# Mutating a nanobody against a Rhizobium DUF7674 protein

The nanobody covers a largely helical surface of a DUF7674 domain-containing protein from Rhizobium, where aromatic and aliphatic side chains lie among charged ones, with loops along the edges.

Target sequence: MSKDKTNQSSFEFDRSNMFEPLLEADPSFCGMWESFKRTYESDDDELPNYIALAELARHLVQNLETGNTNRFSAVFDVVERWHLTGDPYVKETATIGLLEDLQNTRLHRNTRPEDFLSWLQPETRIWWVKVQEFWTTGKLIR

Starting nanobody: DVQLVESGGGLVQPGGSLRLSCAASESIAGILKLAWYRQGPGEQRELVAVILASEKTYYADSVKGRFTISRDNAKNMVYLLMSNLRPEDTAVYYCNRFPDGPWGQGTQVTVSS

Modelled complex:
Amino acid sequence: MSKDKTNQSSFEFDRSNMFEPLLEADPSFCGMWESFKRTYESDDDELPNYIALAELARHLVQNLETGNTNRFSAVFDVVERWHLTGDPYVKETATIGLLEDLQNTRLHRNTRPEDFLSWLQPETRIWWVKVQEFWTTGKLIR
Amino acid sequence: DVQLVESGGGLVQPGGSLRLSCAASESIAGILKLAWYRQGPGEQRELVAVILASEKTYYADSVKGRFTISRDNAKNMVYLLMSNLRPEDTAVYYCNRFPDGPWGQGTQVTVSS
């Protein structure tokens, strides 16, 4: 009974577990994650992960601006896995939530979105470029 | 950079309704995430609602079921329909690109008998 999922084509990540590997990659986000859960916890509703990803984007940009990038390789490995093995919700939020927020120039003071490029793995880079095209053309990402 | 100007606030009795409006200086059709925030007396600014370009929405628990965010891309408008208002909804309300942007003046909503 416990192995029903192992015999199906299934996603590694869904909205309920996508942050588990992120918190391992960057434990300094744990406090913000716990605060997010307290603010938006509901027995009847799923967590609005777009809000949590906005906080993650602020956290990553702040770390970029202060040179605290020692966890970035591990963080962007998780983001790559979200794009590769996440369900449709995880893939959407990884791109439209996190990558789009990282490209929001209003979150940057002394850095630019392009300063993240050296940590992006291949699938994440594909979607990063598609988000850039959205900022310049206004066409939705598909 | 798009500028967003809020309006429609006012004084209202508990249980009342208001619709806030947010006029954009340029097209919002290409803005993936738009939001309403509020800041009550002596409080930090908090997120109230988010609307995606797909028109999917998210709400803070404190307003869920009472507030409705919407967007009209043809008119470059974002709206917040507030119903069953409570004194704790008293705040200056702000519209912005989610998750951040420069903050305008906002529009004051006061719920008092």
């Amino acid at each position: 009974m416990s192995k029903d999922k192992t015999n199906q084509s299934s996603f590694e990540f869904d909205r309920s577990n996508m942050f588990e590997p992120l918190l391992e990659a960057d434990p300094s986000f744990c406090g913000m994650w716990e605060s997010f859960k307290r603010t938006y916890e509901s027995d009847d509703d799923e967590l609005p992960n777009y809000i949590a990803l906005a906080e993650l984007a602020r956290h990553l940009v702040q770390n970029l601006e202060t040179g605290n990038t020692n966890r970035f390789s591990a963080v962007f490995d998780v983001v790559e896995r979200w794009h590769l093995t996440g369900d449709p919700y995880v893939k959407e939020t990884a791109t439209i939530g996190l990558l789009e927020d990282l490209q929001n120039t209003r979150l940057h003071r002394n850095t630019r979105p392009e300063d993240f490029l050296s940590w992006l793995q291949p699938e994440t880079r594909i979607w990063w470029v598609k988000v850039q095209e959205f900022w310049t053309t206004g066409k939705l990402i598909r | 950079d798009v500028q967003l100007v809020e309006s429609g606030g006012g004084l209202v009795q508990p249980g009342g309704s208001l619709r806030l409006s947010c006029a954009a200086s340029e097209s919002i059709a290409g803005i993936l995430k738009l939001a309403w925030y509020r800041q009550g007396p002596g409080e930090q600014r908090e997120l109230v609602a988010v609307i995606l370009a797909s028109e999917k929405t998210y709400y803070a628990d404190s307003v869920k079921g009472r507030f409705t965010i919407s967007r009209d891309n043809a008119k470059n408008m974002v709206y917040l329909l507030m119903s069953n208002l409570r004194p704790e909804d008293t705040a200056v309300y702000y519209c912005n690109r989610f998750p951040d942007g420069p903050w305008g003046q906002g529009t004051q909503v006061t719920v008092s008998s």

All structures are predictions, and every outcome reflects a model's scoring of the interface, unconfirmed by experiment. Numbering runs sequentially along each chain, not by an antibody scheme, and residues belong to the nanobody unless marked as the target's. Each round mutates the best design so far and is compared with it.

## CDR1 and CDR2 at the central helices

Round 1 makes L32->K and L52->M. L32 rests against target I96, E100 and L140, and L52 against target Y50. The pair is predicted to be strongly deleterious, and the model cannot place the nanobody reliably. A charge in the mostly greasy site of L32 is a plausible cause.

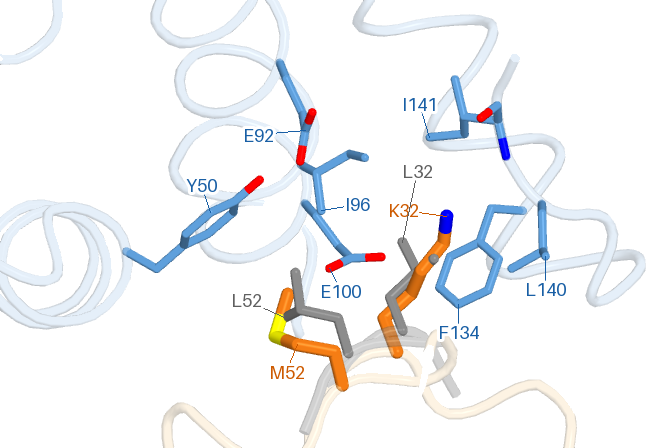
L32->K and L52->M near target Y50, I96, E100 and L140, with old side chains gray, new ones orange and target residues blue. In every panel, a dashed line is a polar contact in that particular model; the text counts only contacts that most of the models share.

Round 2 tries K33->I and L52->W, again replacing the leucine beside target Y50. K33 touches that tyrosine too, hydrogen-bonds to the backbone of target I96 and forms salt bridges with target E100 and D101. The variant is far inferior by the score, with no dependable binding mode. Isoleucine cannot supply those polar interactions, though the bulky tryptophan may also contribute.

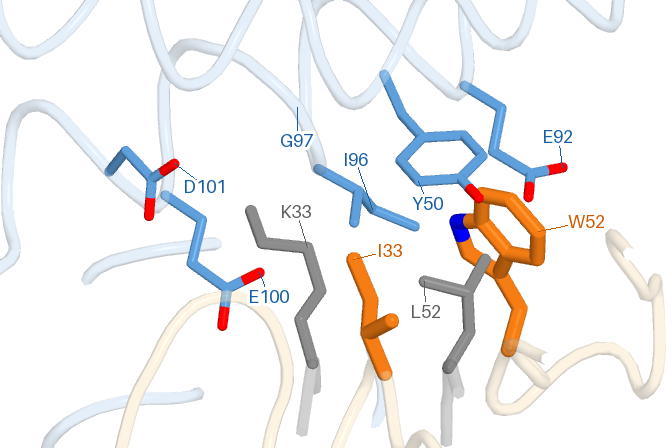
K33->I and L52->W with target Y50, I96, E100 and D101.

Round 3 combines G30->S, where glycine only grazes target F134 and G138, with K33->A at the lysine bridging target E100 and D101. This is expected to hurt badly, and the placement is again uncertain. Leaving those acids without their partner seems the likelier problem.

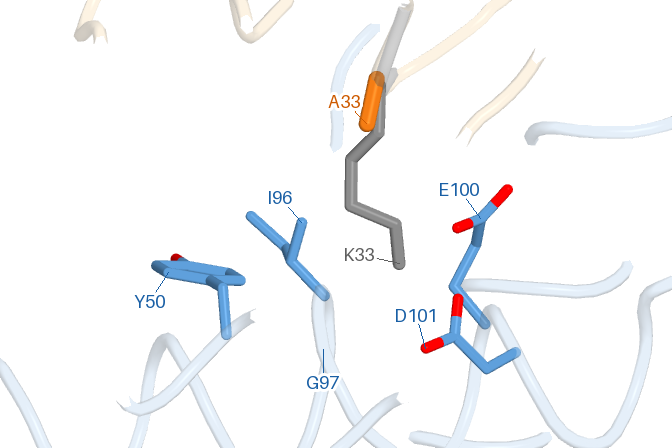
K33->A overlaid on the earlier design's pose, with target Y50, I96, E100 and D101.

## CDR3 and the rim of CDR1

Round 4 introduces P99->Y and D100->Q. P99 nestles against target A54, D101 and L107, with a backbone hydrogen bond to target R58. D100 touches target L107 and forms a salt bridge with that same arginine. The change is predicted to be severely damaging, and no convincing complex emerges. Tyrosine may crowd the proline's site, while glutamine gives up the charge pairing.

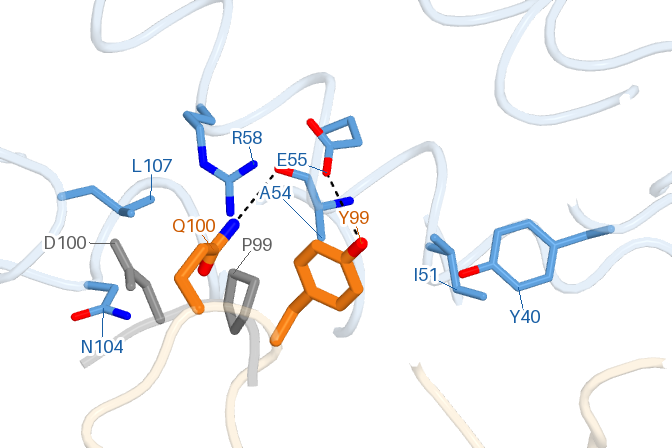
P99->Y and D100->Q with target A54, R58 and L107.

Round 5 pairs G30->R, at the glycine skimming target F134 and G138, with L52->I beside target Y50. The result is superior by the score, and both mutations are carried forward. R30 hydrogen-bonds to the backbone of target T136 and lies along target T137, while I52 keeps the tyrosine contact. Elsewhere, K56 gains a salt bridge with target E92 and N96 a hydrogen bond to target R106, although R97 now sits near that like charge. The arginine's reach probably helps, but its effect is not isolated.

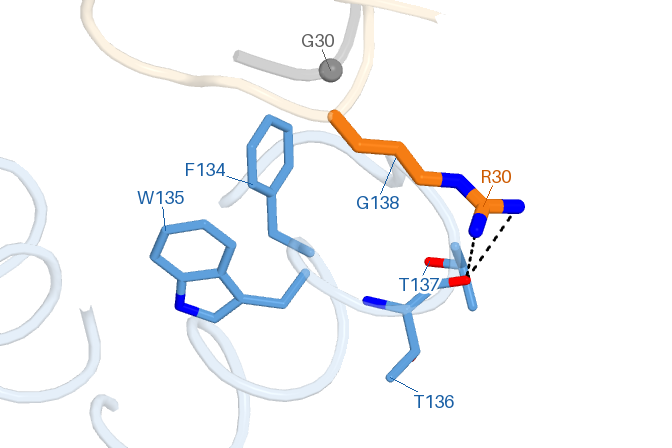
G30->R with target F134, T136, T137 and G138.

Round 6 tests I31->D and F98->R. I31 just brushes target F134, whereas F98 sits against target I51 and A54. The prediction is strongly deleterious, with no trustworthy docking arrangement. Both mutations put charges beside nonpolar surface, which probably costs more at the closely packed F98.

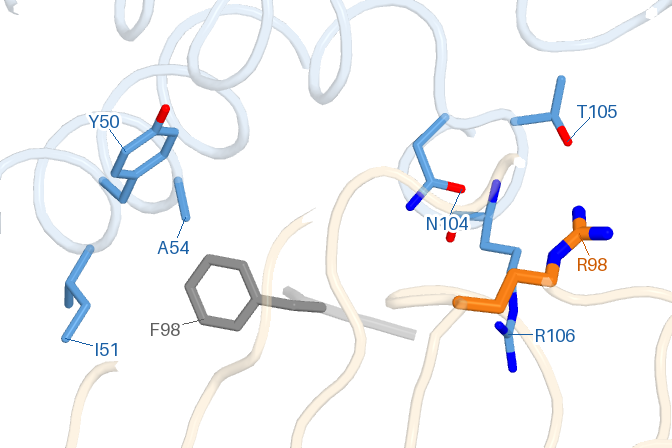
F98->R overlaid on the earlier design's pose, with target Y50, I51 and A54.

Round 7 makes R97->S and P99->S. R97 leans on target W135 and R106, despite sharing the latter's charge, and P99 contacts target A54, R58, D101 and L107. The variant is inferior by the score. S97 hardly reaches target R106, S99 only skims target R58, and the N96 hydrogen bond disappears. Lost packing apparently outweighs any relief from repulsion.

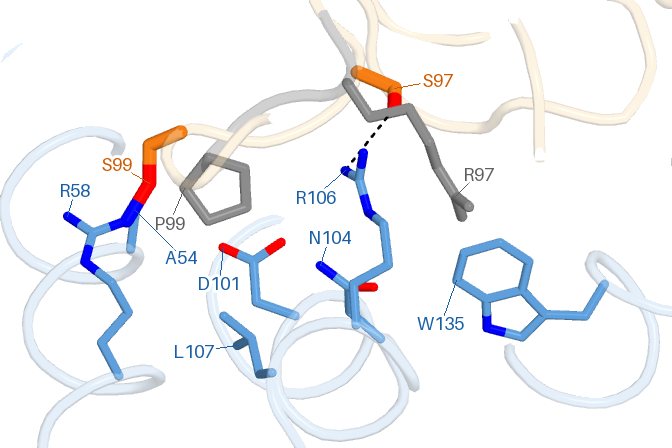
R97->S and P99->S with target A54, R58, D101, R106 and W135.

## Side chains around the target's C-terminal region

Round 8 brings L32->M and Y59->V. L32 now contacts target I96, E100 and F134, while Y59 has no consistent partner. The pair is predicted to be beneficial and joins the best design so far. M32 keeps the leucine's contacts and adds target I141, and V59 lightly touches target L47. A53 gains contact with target F134 and Y58 a hydrogen bond to target E92, although K64 loses its salt bridge with target D45. Flexible methionine may fill this site better while keeping it nonpolar, though V59 could share the credit.

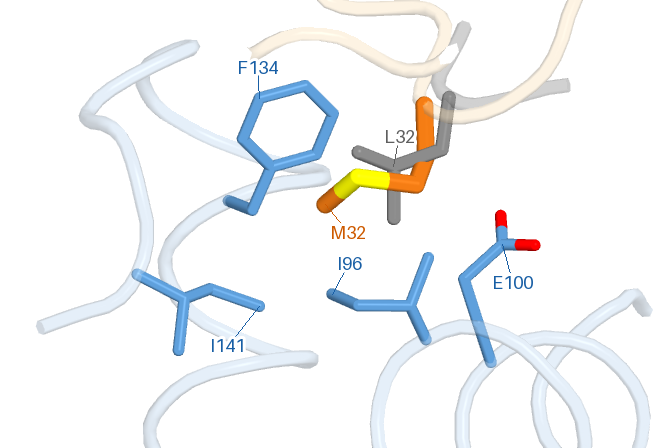
L32->M with target I96, E100, F134 and I141.

Round 9 changes R97->L, at the arginine against target W135 and near target R106, and P99->M, at the proline against target A54 and D101. These mutations are expected to hurt considerably. L97 finds no stable contact, and M99 shifts to target I51, with a backbone hydrogen bond to target R58. Hydrophobicity alone seems a poor substitute for arginine's reach and proline's compact, rigid ring.

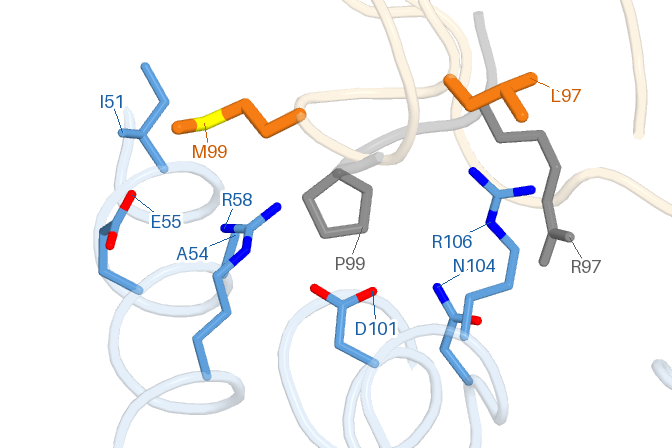
R97->L and P99->M with target I51, A54, R58 and R106.

Round 10 tries R30->N and S54->G. R30 lies along target T136 and T137, bonding to the former's backbone, while S54 grazes target L140. The combination is predicted to be deleterious. N30 bonds to the backbone of target G138 instead, and G54 makes no lasting contact. K33 and Y58 lose their packing against target Y50, with Y58 moving toward target Y40, P48 and I51. Asparagine may be too short to reproduce the arginine's hold.

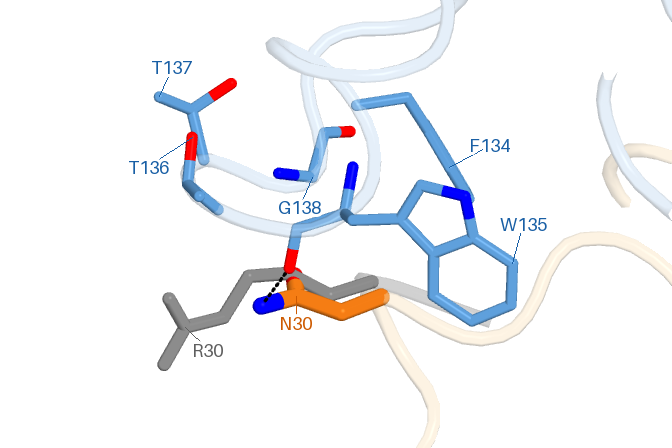
R30->N with target T136, T137 and G138.

Round 11 combines I31->M, at the fringe of target F134, with K33->Y, at the lysine touching target Y50 and I96 and paired with target E100 and D101. By the score this is far inferior, and the model settles on no reliable complex. Aliphatic, small and aromatic replacements for K33 have now fared alike, which suggests its charge matters, although each came with another mutation.

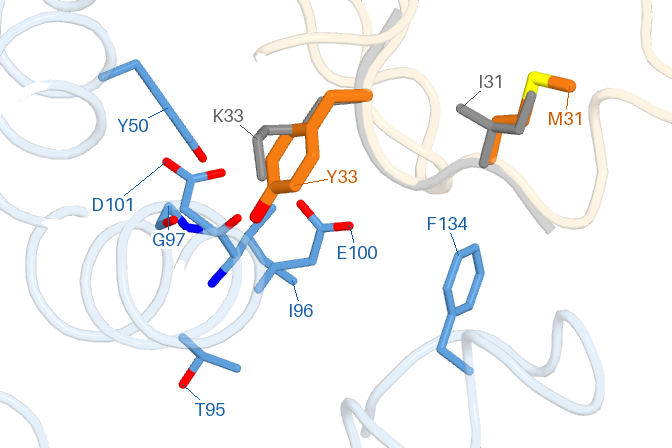
I31->M and K33->Y overlaid on the earlier design's pose, with target Y50, E100, D101 and F134.

Round 12 makes R30->G, restoring the starting residue opposite target T136 and T137, and S54->T at the edge of target L140. This is expected to hurt. G30 only skims target F134 and G138, T54 has no steady partner, and Y58 loses its hydrogen bond to target E92. The result supports a role for R30, though position 54 changes too.

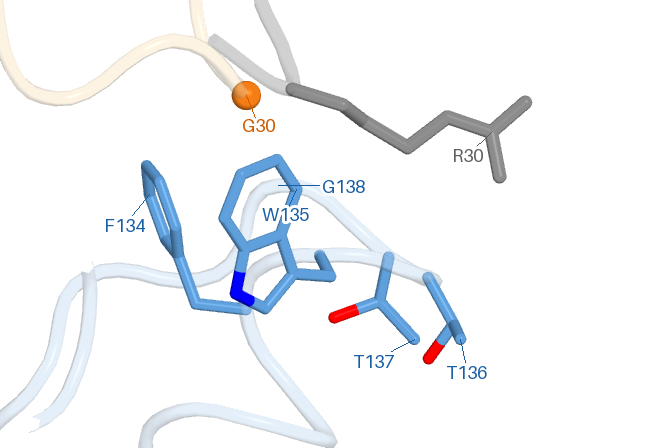
R30->G with target F134, T136, T137 and G138.

Round 13 tests R30->K, at the arginine bonded to target T136, with F98->Q, at the ring against target Y50, I51 and A54. The pair is predicted to be highly damaging and leaves the binding mode unresolved. Even glycine at position 30 allows a defined complex, so placing polar glutamine on the hydrophobic patch is the stronger suspect.

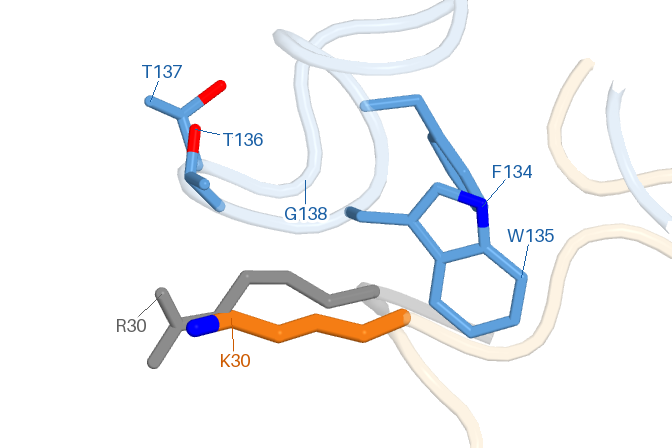
R30->K with target T136, T137 and G138.

## CDR2 beside target E92

Round 14 introduces I31->V, in marginal contact with target F134, and K56->D, at the lysine paired with target E92. The variant scores as inferior. V31 keeps the light touch, but D56 puts a negative charge beside the glutamate, and R30 loses its hold on target T136. Repulsion in place of a salt bridge is the likely explanation.

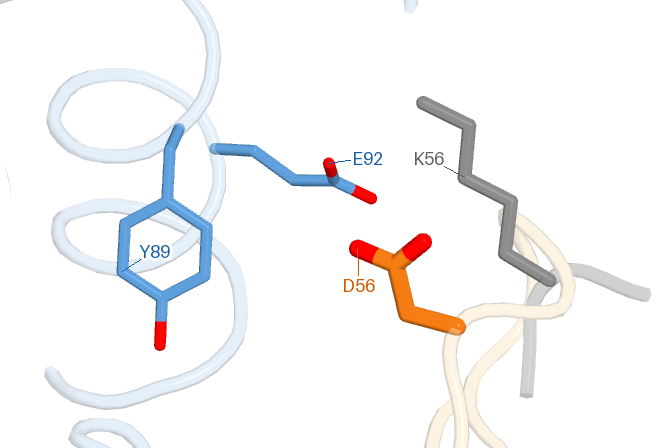
K56->D with target Y89 and E92.

Round 15 makes K56->R, again opposite target E92, and P102->E, where proline only brushes target R106. The pair is predicted to be advantageous and is kept. R56 preserves the salt bridge and also lies against target Y50 and Y89, despite the nearby positive charge of target R15. E102 remains peripheral, while D100 and G101 gain backbone hydrogen bonds to target N104 and R106, respectively. Some contacts go, including R30's packing against target T136 and Y58's bond to target E92. Arginine's flat guanidinium group plausibly suits the tyrosines, though E102 may help by adjusting CDR3.

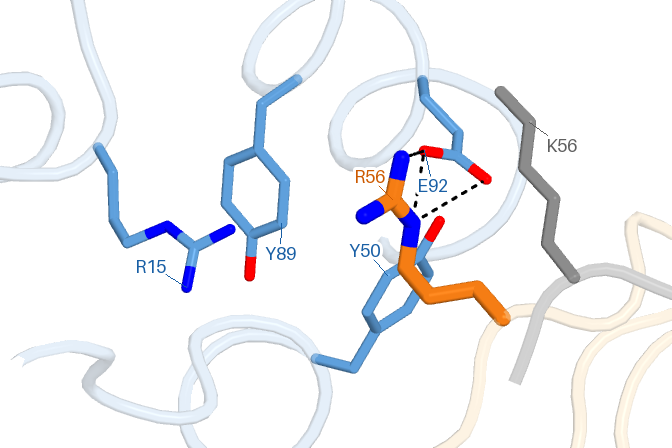
K56->R with target R15, Y50, Y89 and E92.

## What this target wants from a binder

The overall best design comes from round 15 and carries G30->R, L32->M, L52->I, K56->R, Y59->V and P102->E. It is far superior to the start by the score, and its interface is predicted with confidence.

Final nanobody: DVQLVESGGGLVQPGGSLRLSCAASESIARIMKLAWYRQGPGEQRELVAVIIASERTYVADSVKGRFTISRDNAKNMVYLLMSNLRPEDTAVYYCNRFPDGEWGQGTQVTVSS

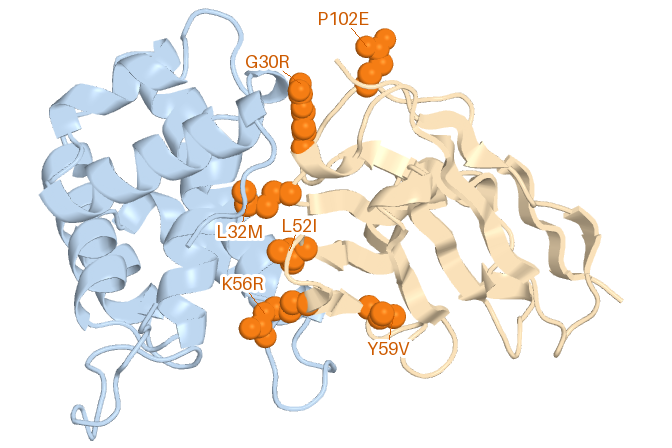
The final complex, with the target pale blue, the nanobody pale orange and side chains that differ from the start as orange spheres.

The predictions favor positive charges facing the target's acids: K33 at target E100 and D101, and R56 at target E92 and its neighboring tyrosines. They favor nonpolar packing from M32 against target I96, F134 and I141, from I52 against target Y50, and from F98 against target I51 and A54. Y58 and framework L47 also cover target I51.

In CDR3, the favored arrangement keeps long R97 against target W135, compact P99 against target A54, and acidic D100 paired with target R58. Arginine is also preferred at position 30, although it is not among the final model's main contacts.

The predictions argue against removing the charge at 33, reversing it at 56, putting polar or charged side chains at 32 or 98, and replacing P99. Because every mutation is tested with a partner, these preferences for individual positions remain inferences.